# Pairing a Nanobody Loop with a Charged, Greasy Strand: Worked Questions

How does a small binding domain hold a protein surface that alternates between positive charge and grease? A strand of this kind offers backbone groups that want hydrogen bonds, arginines that want negative or polar partners, and aliphatic side chains that want dry contact. A binder has to serve all three at once.

The target is the GTP-dependent dephospho-CoA kinase from Archaea, which carries out the last step of coenzyme A synthesis. Everything below is computed, not measured: models generated the interfaces, and scoring those models gave the predicted effects on binding.

Target sequence: MYILPESLRNELKKPLGKVVDENRIMDEIKNRKVTAVGDAVTVTIYEKGVVPDLTVVDFKIMRKELKGLREKVSHIGNRVVRINNPPGTITDELWQAVKDAYDGNEKTRIEVTGEEDLAALPCIFLAPENSVVIYGLPGKGIVTVNVNEGKKQLVGKVLGKMSTG

Starting nanobody sequence: QVQLQESGGGLVQAGGSLRLSCAASGSPFPIFLMGWYRQAPGKQRELVAAISIDGITEYANSVKGRFTISRDNAANTVYLQMNSLKPEDTAVYYCNVQEDAPGGVIIEYWGQGTQVTVSS

This is the structural model for those sequences.
Amino acid sequence: MYILPESLRNELKKPLGKVVDENRIMDEIKNRKVTAVGDAVTVTIYEKGVVPDLTVVDFKIMRKELKGLREKVSHIGNRVVRINNPPGTITDELWQAVKDAYDGNEKTRIEVTGEEDLAALPCIFLAPENSVVIYGLPGKGIVTVNVNEGKKQLVGKVLGKMSTG
Amino acid sequence: QVQLQESGGGLVQAGGSLRLSCAASGSPFPIFLMGWYRQAPGKQRELVAAISIDGITEYANSVKGRFTISRDNAANTVYLQMNSLKPEDTAVYYCNVQEDAPGGVIIEYWGQGTQVTVSS
């Protein structure tokens, strides 16, 4: 299990990839293996006709205009894994769920009780070649990460700064 | 990972019968729950029937007495016998299975769906 130290929080406010606006996101993800981390980005690309290969959501968007969000997302993926992941952590269950999703061929949705904010890290680190990981970054927008060895090494260094349990 | 193979759908006259089957393969863990959901155009997906590994069944009220769910644990296959079919049974029928993975993790799998059409 990884635990996020306070000293690392500001580093994670920096985007791990390219910040794109909603109108340009299709240019970044078309014809790729797509991982979506977060409720809002998942709905955004799904409504544009993209079914992610891996989806990680916590269903914490409870605003009125998003009342139907759970229903829309509930049809994404034919393999659903439900786990607990406390705030500020990457649990062994989350890590293994991401690994299993990438090792298999089924489109997988991971539903998290707790927080999924750190899930972009294992999703980048464990991703196969030709993957793009998208996530939302508060105050910045939508981030797309073209996964390569450089990005995996960058994430590996971040994980190395986290406490282990 | 579990792979689901659905079969048995098609077109049938009202009052007729169909038998759906769904074979699950590739599971290293017990499949504790198997079942069928359906979705008609413009409607939400609804449970039709479910059966536990120990044979406990549940049915939607709309199908009680007409549909029978069963499973073959040796073949990891679930069956839905649908008798006395009505036009309102027209829907895409989805196999659904749940397995217990280590650490108390529940993994749910959905089939791709098979069309059942009941003509009057």

Residues are numbered sequentially along each chain, so antibody numbering schemes do not apply. The site centers on target strand residues Arg79, Val80, Val81, Arg82 and Ile83, with His75, Asn78, Glu93, Asp100 and Glu106 nearby. In the starting nanobody, the CDR3 loop lies along this strand. The backbones of binder Ile106, Glu108 and Trp110 hydrogen-bond with the backbones of target Arg82, Val80 and Asn78. Framework residues Gln1, Gln44 and Arg45 touch the edges of the site.

Each mutant below is compared with the parent, meaning the best design so far.

## 1. Tyr109 to Phe

Tyr109 sits near the end of CDR3. What happens when Phe replaces it, keeping the aromatic ring but losing the hydroxyl?

The mutant ranks worse in the predictions, so the parent keeps Tyr109. In the parent, Tyr109 hydrogen-bonds to target Arg79 and rests against it. Phe has no hydroxyl with which to make that bond, which may be part of the loss. The model does not place Phe109 reliably, so its new contacts remain unknown.

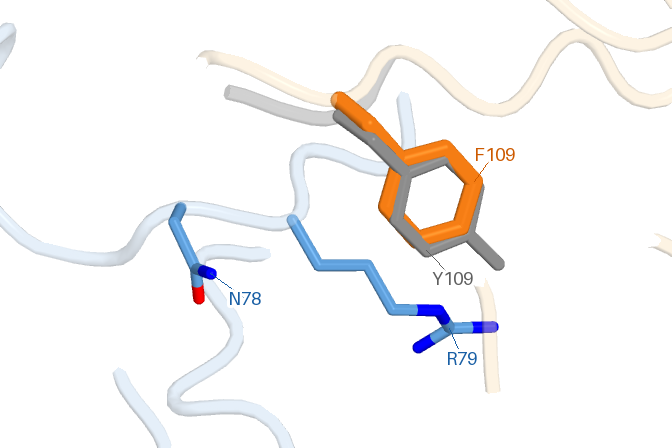
Close-up of Tyr109 to Phe, with the old side chain in gray, the new one in orange and target residues Asn78 and Arg79 in blue. Only one of the repeated predictions is pictured each time, with dashes for its possible hydrogen bonds; the text goes by what most predictions agree on, which may be fewer bonds.

## 2. Val105 to Ala, Ile106 to Leu, Glu108 to Asp, Tyr109 to Trp

Four CDR3 mutations arrive together: two change the size or shape of aliphatic side chains, one shortens an acid, and one enlarges an aromatic ring. What is their combined effect?

It is computed to be unfavorable, and the parent stands. There, Val105 contacts target Ile83, Ile106 pairs with Arg82 through the backbone, Glu108 adds a salt bridge to Arg82, and Tyr109 engages Arg79. None of the four replacements has a dependable modelled position. Perhaps the smaller Ala105 fills less space beside Ile83, but nothing here separates one mutation from another.

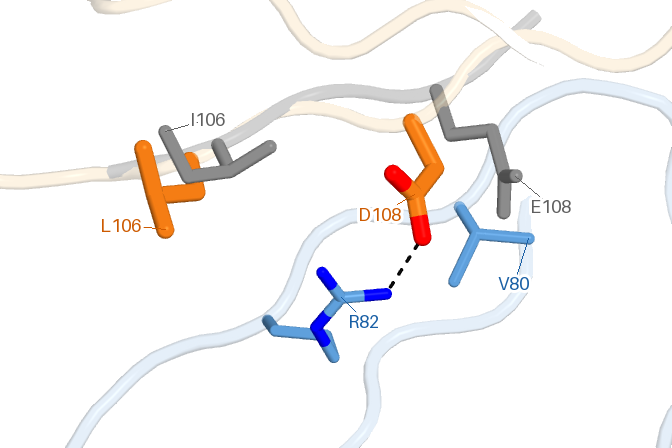
Close-up of Ile106 to Leu and Glu108 to Asp, with target residues Val80 and Arg82.

## 3. Ile106 to Val, Ile107 to Leu, Glu108 to Asp, Tyr109 to Arg

Here the aliphatic residues stay aliphatic, the acid stays acidic, and an aromatic residue becomes a positive one. How does this set of CDR3 mutations compare with the parent?

The predicted effect is negative, and none of the four is carried forward. In the parent, Ile107 lies against target Arg79 and Val81, while Tyr109 also meets Arg79. Arg109 would bring a positive charge toward a positive residue, a plausible source of repulsion. Still, the poses of all four new residues are uncertain, and the blame cannot be divided.

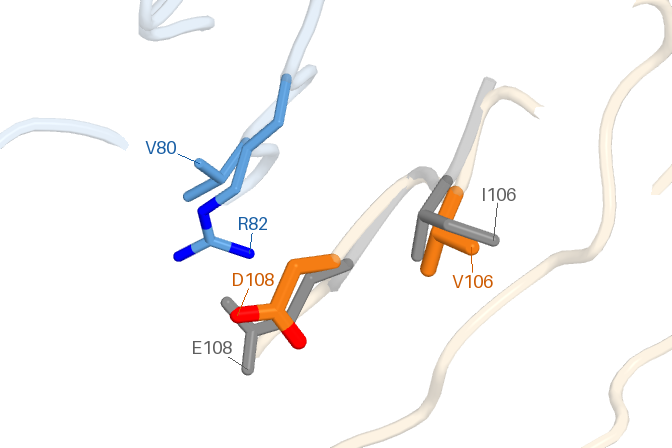
Close-up of Ile106 to Val and Glu108 to Asp, laid onto the earlier design's pose, with target residues Val80 and Arg82.

## 4. Ile106 to Tyr

Now a single mutation at the middle of the CDR3 contact stretch: a medium aliphatic side chain becomes a large aromatic one with a hydroxyl. Does predicted affinity rise or fall?

Predicted affinity decreases, and Ile106 remains in the parent. Its recorded contact is made by the backbone, which hydrogen-bonds with the backbone of target Arg82. That pairing is not confidently reproduced with Tyr106. The added bulk may be hard to fit here.

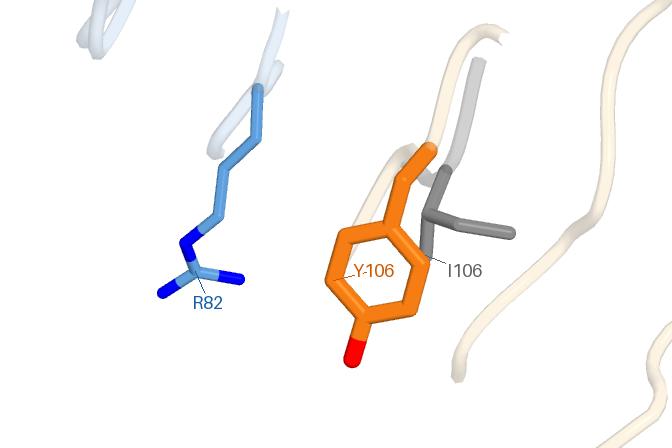
Close-up of Ile106 to Tyr, with target residue Arg82.

## 5. Glu108 to Tyr

Two positions along, a negatively charged side chain becomes a neutral aromatic one. What does Tyr108 do to the interface?

The mutant ranks worse, so Glu108 stays. In the parent this residue does two jobs: its backbone pairs with that of target Val80, and its carboxylate forms a salt bridge with Arg82. Tyr has no negative charge to offer Arg82, a likely cost. The model leaves the position of Tyr108 unsettled, so the fate of the backbone pairing is unclear.

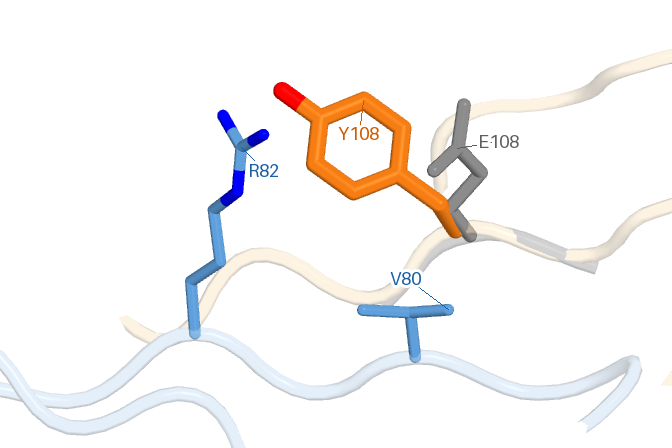
Close-up of Glu108 to Tyr, with target residues Val80 and Arg82.

## 6. Tyr109 to Pro

Tyr109 is mutated again, this time to a compact, rigid residue with neither ring hydroxyl nor aromatic face. What is the prediction?

The change is computed to be unfavorable, and the parent is unchanged. Tyr109's hydrogen bond to target Arg79 and its contact with that residue are not confidently replaced. Proline also restricts the backbone, which may disturb a loop whose neighbors, Glu108 and Trp110, both pair through theirs.

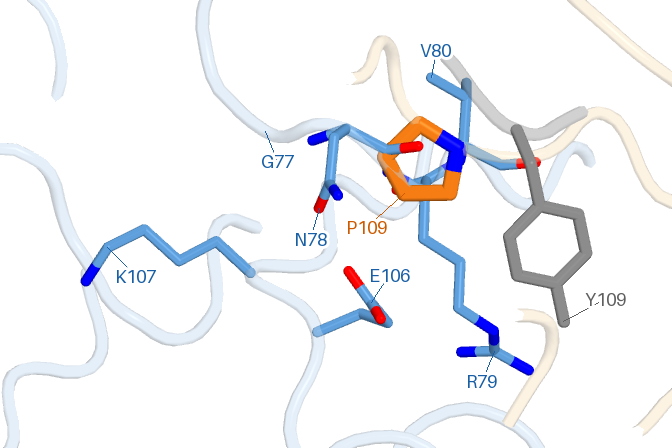
Close-up of Tyr109 to Pro, laid onto the earlier design's pose, with target residues Gly77, Asn78, Arg79, Val80, Glu106 and Lys107.

## 7. Ile106 to Thr

Back at position 106, Ile gives way to Thr, which is smaller and polar but also branched next to the backbone. How does this mutant fare?

It ranks better, and Thr106 enters the parent. The backbone hydrogen bonds with target Arg82 persist, while Gln1 of the binder loses its contact with the target's Gly104. Since Ile106 has no recorded side-chain contact, giving up its grease may cost little, and a small polar group may suit the spot better. The contacts alone do not show where the gain comes from.

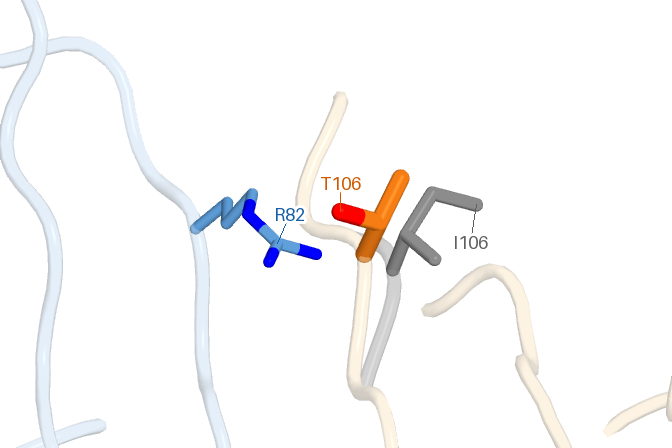
Close-up of Ile106 to Thr, with target residue Arg82.

## 8. Ile107 to Leu

Leu and Ile have the same number of atoms and differ only in where the side chain branches. Does that matter at position 107 of CDR3?

The predicted effect is negative, so the parent retains Ile107. Ile107 touches both target Arg79 and Val81, whereas Leu107 keeps only the contact with Val81. Shape, rather than greasiness, is the likely issue, because the two residues are similarly hydrophobic.

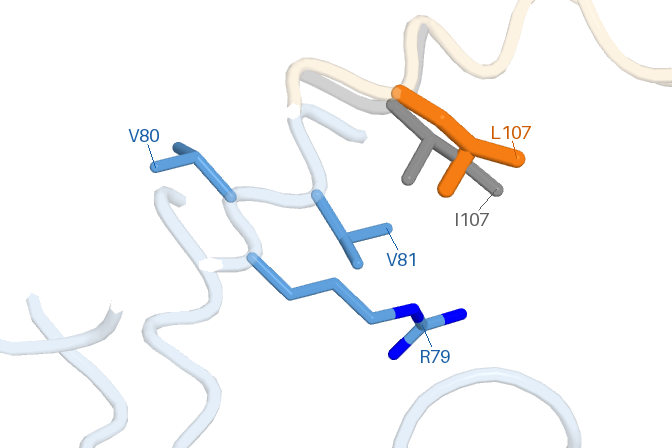
Close-up of Ile107 to Leu, with target residues Arg79, Val80 and Val81.

## 9. Thr106 to Glu

The parent's Thr106 becomes Glu, which is longer and negatively charged, on a strand that carries two arginines. What follows?

Predicted affinity decreases, and Thr106 is kept. The backbone pairing with target Arg82 survives, yet no new salt bridge appears, and the neighboring Ile107 loses its contact with Arg79. A longer, charged side chain may simply fit less well here than a small neutral one.

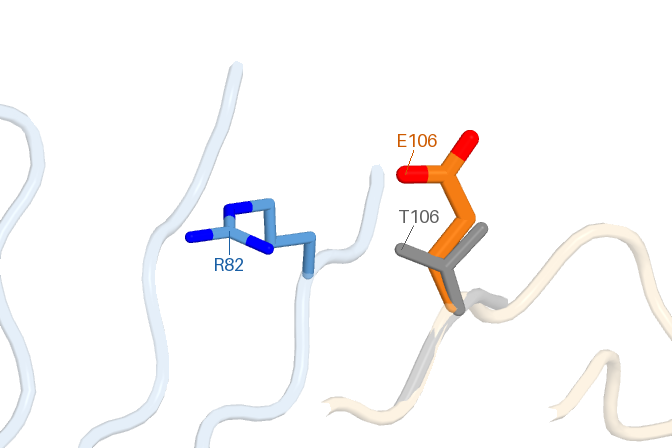
Close-up of Thr106 to Glu, with target residue Arg82.

## 10. Ile107 to Gly

This mutation strips position 107 of its side chain altogether. How large is the predicted consequence?

It is large: the mutant ranks far worse, and Ile107 stays in the parent. Glycine has no side chain to cover target Arg79 and Val81, as Ile107 does. The lost hydrophobic contact is a reasonable explanation, though the model gives no firm position for Gly107.

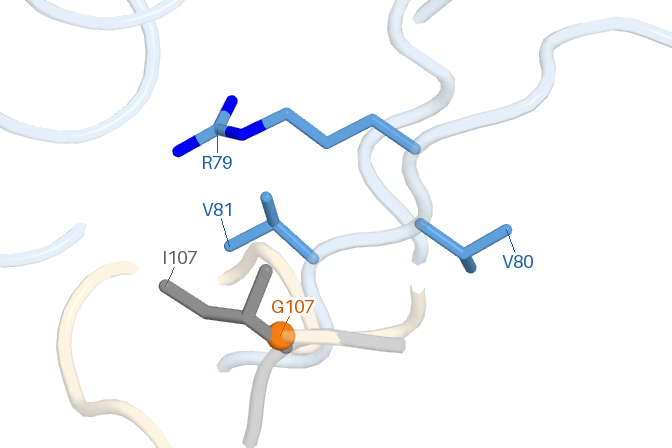
Close-up of Ile107 to Gly, laid onto the earlier design's pose, with target residues Arg79, Val80 and Val81.

## 11. Pro28 to Glu, Phe29 to Tyr, Asp100 to Arg, Tyr109 to Val

Two mutations fall in CDR1 and two in CDR3. Binder Asp100 switches from negative to positive, and Tyr109 shrinks to a small aliphatic residue. What do they do together?

Together they are computed to be favorable, and all four join the parent. Positions 28, 29 and 100 of the binder have no steady contact with the target before or after. Val109 gives up the hydrogen bond to target Arg79 and only grazes Asn78 and Arg79. That bond therefore seems dispensable in this combination. The contacts do not explain the gain, and no single mutation can claim it.

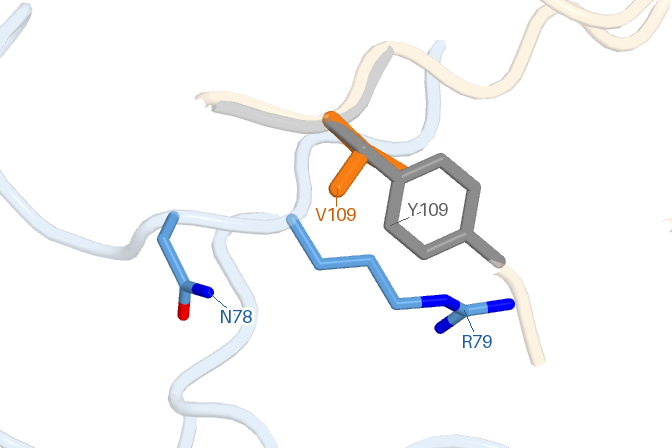
Close-up of Tyr109 to Val, with target residues Asn78 and Arg79.

## 12. Glu58 to Lys

In CDR2, a negative side chain becomes a positive one of similar length. Does the swap register in the prediction?

It does: the mutant ranks better, and Lys58 is carried forward. Neither Glu58 nor Lys58 makes a steady contact with the target, so no direct interaction accounts for the result. A longer-range effect of charge is possible, but the model does not demonstrate one.

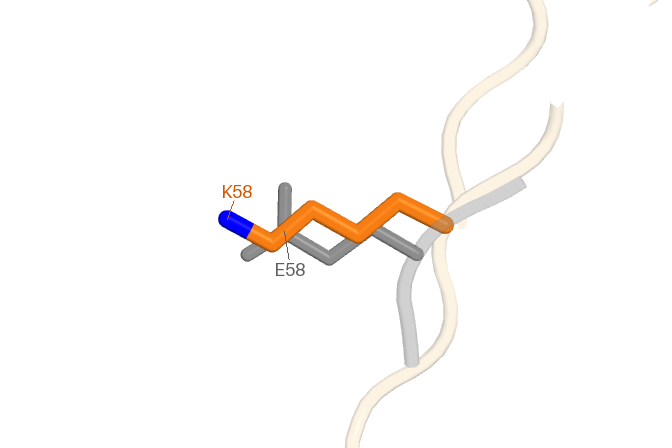
Close-up of Glu58 to Lys, where no target residue is close enough to be drawn.

## 13. Gly103 to Leu, Thr106 to Ser, Glu108 to Leu, Val109 to Ile

Four CDR3 mutations come at once, three of them installing larger or greasier side chains and one trimming Thr to Ser. What is the outcome?

The mutant ranks far worse, and the parent keeps all four of its residues. There, Gly103 brushes target Glu93, Thr106 and Glu108 pair with the strand, and Val109 lies lightly near Asn78 and Arg79. Leu108 cannot form the salt bridge with Arg82, which probably contributes. The replacements lack confident positions, and their separate effects remain unknown.

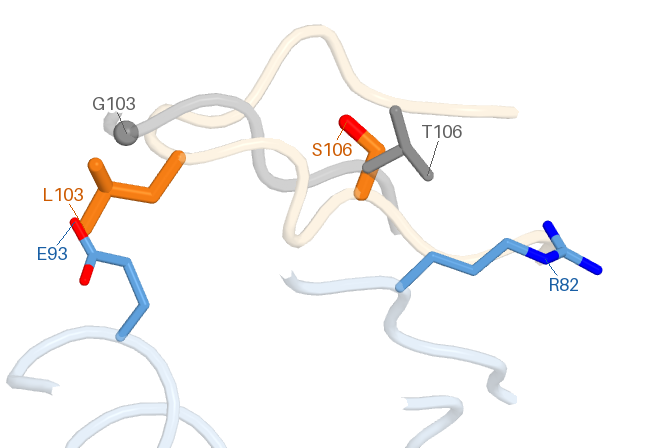
Close-up of Gly103 to Leu and Thr106 to Ser, laid onto the earlier design's pose, with target residues Arg82 and Glu93.

## 14. Gly103 to Glu, Val105 to Ile, Thr106 to Ser, Ile107 to Ala

This set leaves Glu108 alone. It adds an acid at 103, enlarges 105, and trims 106 and 107. How does the prediction respond?

Strongly and negatively, so nothing is carried forward. Parent Val105 now contacts both target Ile83 and Glu93, and Ile107 covers Arg79 and Val81. Glu103 would place a negative charge near the negative Glu93, a possible source of repulsion. With four mutations and no reliable pose for any of them, that stays a suspicion.

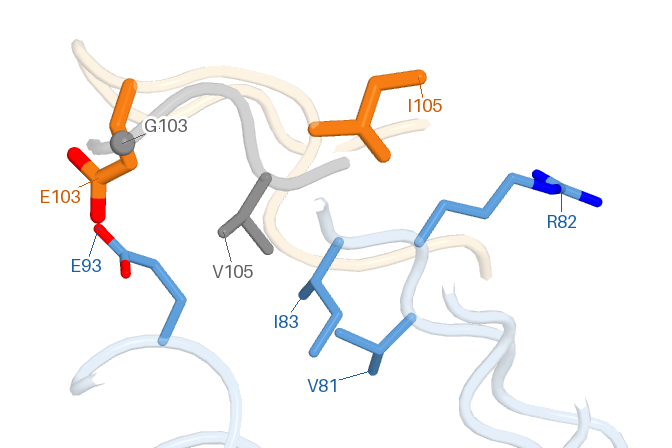
Close-up of Gly103 to Glu and Val105 to Ile, laid onto the earlier design's pose, with target residues Val81, Arg82, Ile83 and Glu93.

## 15. Gly104 to Pro

The most flexible residue in the binder's loop is exchanged for the most rigid. What does this do at binder position 104?

The predicted loss is large, and the parent keeps its Gly104. That glycine only skims target Arg82, so missing contact is an unlikely full explanation. Proline's restricted backbone may instead prevent the loop from taking the shape it needs, though Pro104 itself is not confidently placed.

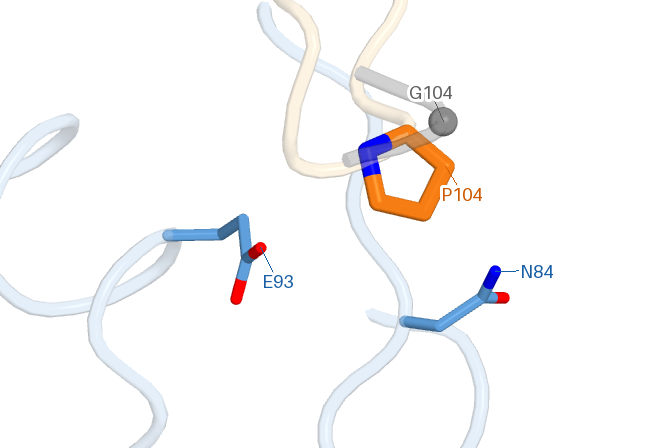
Close-up of Gly104 to Pro, laid onto the earlier design's pose, with target residues Asn84 and Glu93.

## 16. Val105 to Glu, Thr106 to Trp, Ile107 to Val, Val109 to Tyr

One mutation adds charge, one adds great bulk, one trims a methylene, and one restores the tyrosine of the starting design. Where does this mutant rank?

Far worse than the parent, which is retained. Val105 touches target Ile83 and Glu93, so Glu105 would put an acid beside both grease and another acid, a plausible penalty. None of the new side chains is placed with confidence, and the shares of the four mutations cannot be told apart.

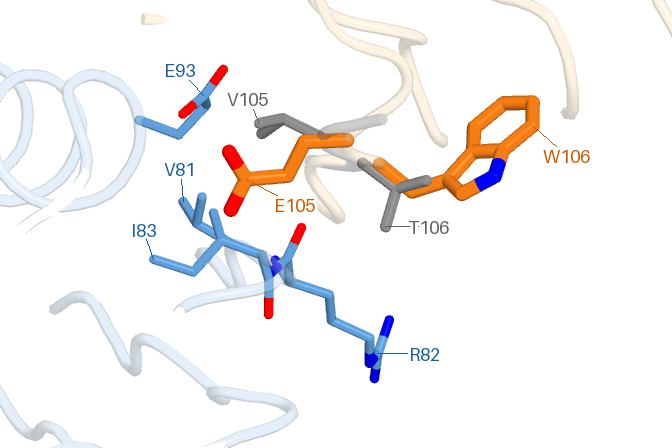
Close-up of Thr106 to Trp and Val105 to Glu, laid onto the earlier design's pose, with target residues Val81, Arg82, Ile83 and Glu93.

## 17. Glu108 to Met

Met is about as long as Glu but uncharged. What does position 108 lose when only the charge goes and the length remains?

A great deal, by prediction: the mutant ranks far worse, and Glu108 stays. The backbone hydrogen bonds with target Val80 are still modelled, but the salt bridge with Arg82 is gone. The missing negative charge is the likeliest reason.

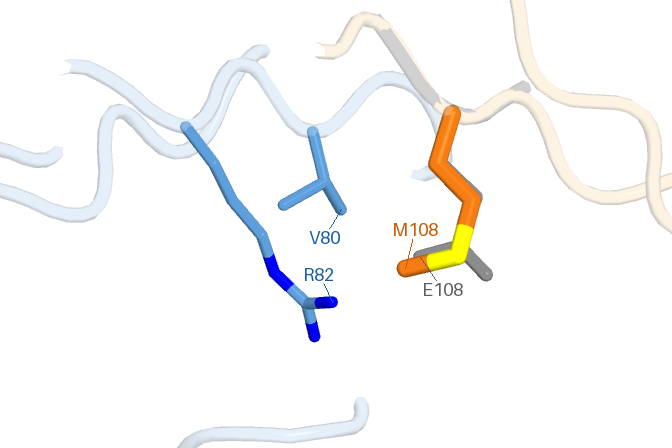
Close-up of Glu108 to Met, with target residues Val80 and Arg82.

## The resulting design

The best design is the parent left standing after this last comparison. It carries Pro28 to Glu, Phe29 to Tyr, Glu58 to Lys, Asp100 to Arg, Ile106 to Thr and Tyr109 to Val. It ranks far better than the starting nanobody, though the model is only moderately confident in its interface.

Final nanobody sequence: QVQLQESGGGLVQAGGSLRLSCAASGSEYPIFLMGWYRQAPGKQRELVAAISIDGITKYANSVKGRFTISRDNAANTVYLQMNSLKPEDTAVYYCNVQERAPGGVTIEVWGQGTQVTVSS

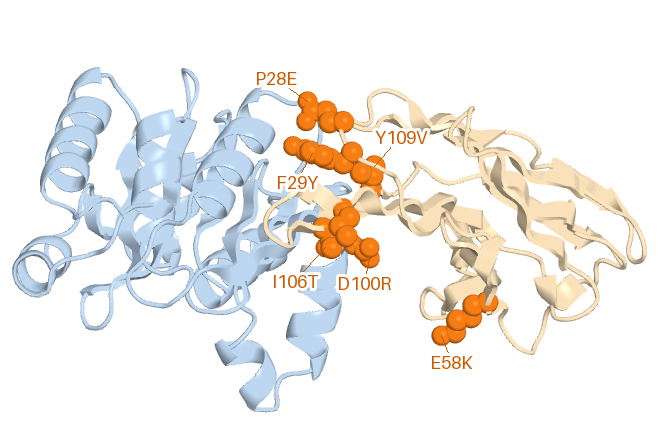
The whole final complex, with the target in pale blue, the binder in pale orange, and the side chains that differ from the start as orange spheres.

## What this target wants from a binder

The predictions favor a CDR3 that runs along the target strand and pairs with it by backbone hydrogen bonds, at Arg82 through binder position 106 and at Val80 through position 108. Trp110 extends the pairing to Asn78, but it was never varied.

Position 108 favors Glu, whose negative charge meets Arg82. Tyr and Met both rank worse alone, and Met does so even with its backbone pairing intact. Asp appears only in losing combinations, so its own effect is unknown.

Position 107 favors Ile, which covers Arg79 and Val81. Leu is predicted to be worse and Gly much worse, while Ala and Val lose only in company.

Position 106 favors a small, neutral, polar side chain: Thr outranks Ile, and Glu ranks below Thr. Tyr ranks below Ile, which speaks against bulk.

Position 105 keeps Val against Ile83 and Glu93. Ala, Ile and Glu all fail there, but always alongside other mutations. Gly104 appears to need its flexibility, and Pro is best avoided. Gly103 is less certain, since it changes only within groups.

Position 109 is the subtle one. Phe and Pro rank below Tyr in the early parent, yet Val belongs to a favorable group, so the best choice may depend on its surroundings. Away from direct contact, Lys58 is predicted to help by itself, whereas the changes at 28, 29 and 100 are supported only as a set with Val109. Among the framework residues, Gln1 and Arg45 still touch the target in the final model, but neither was tested.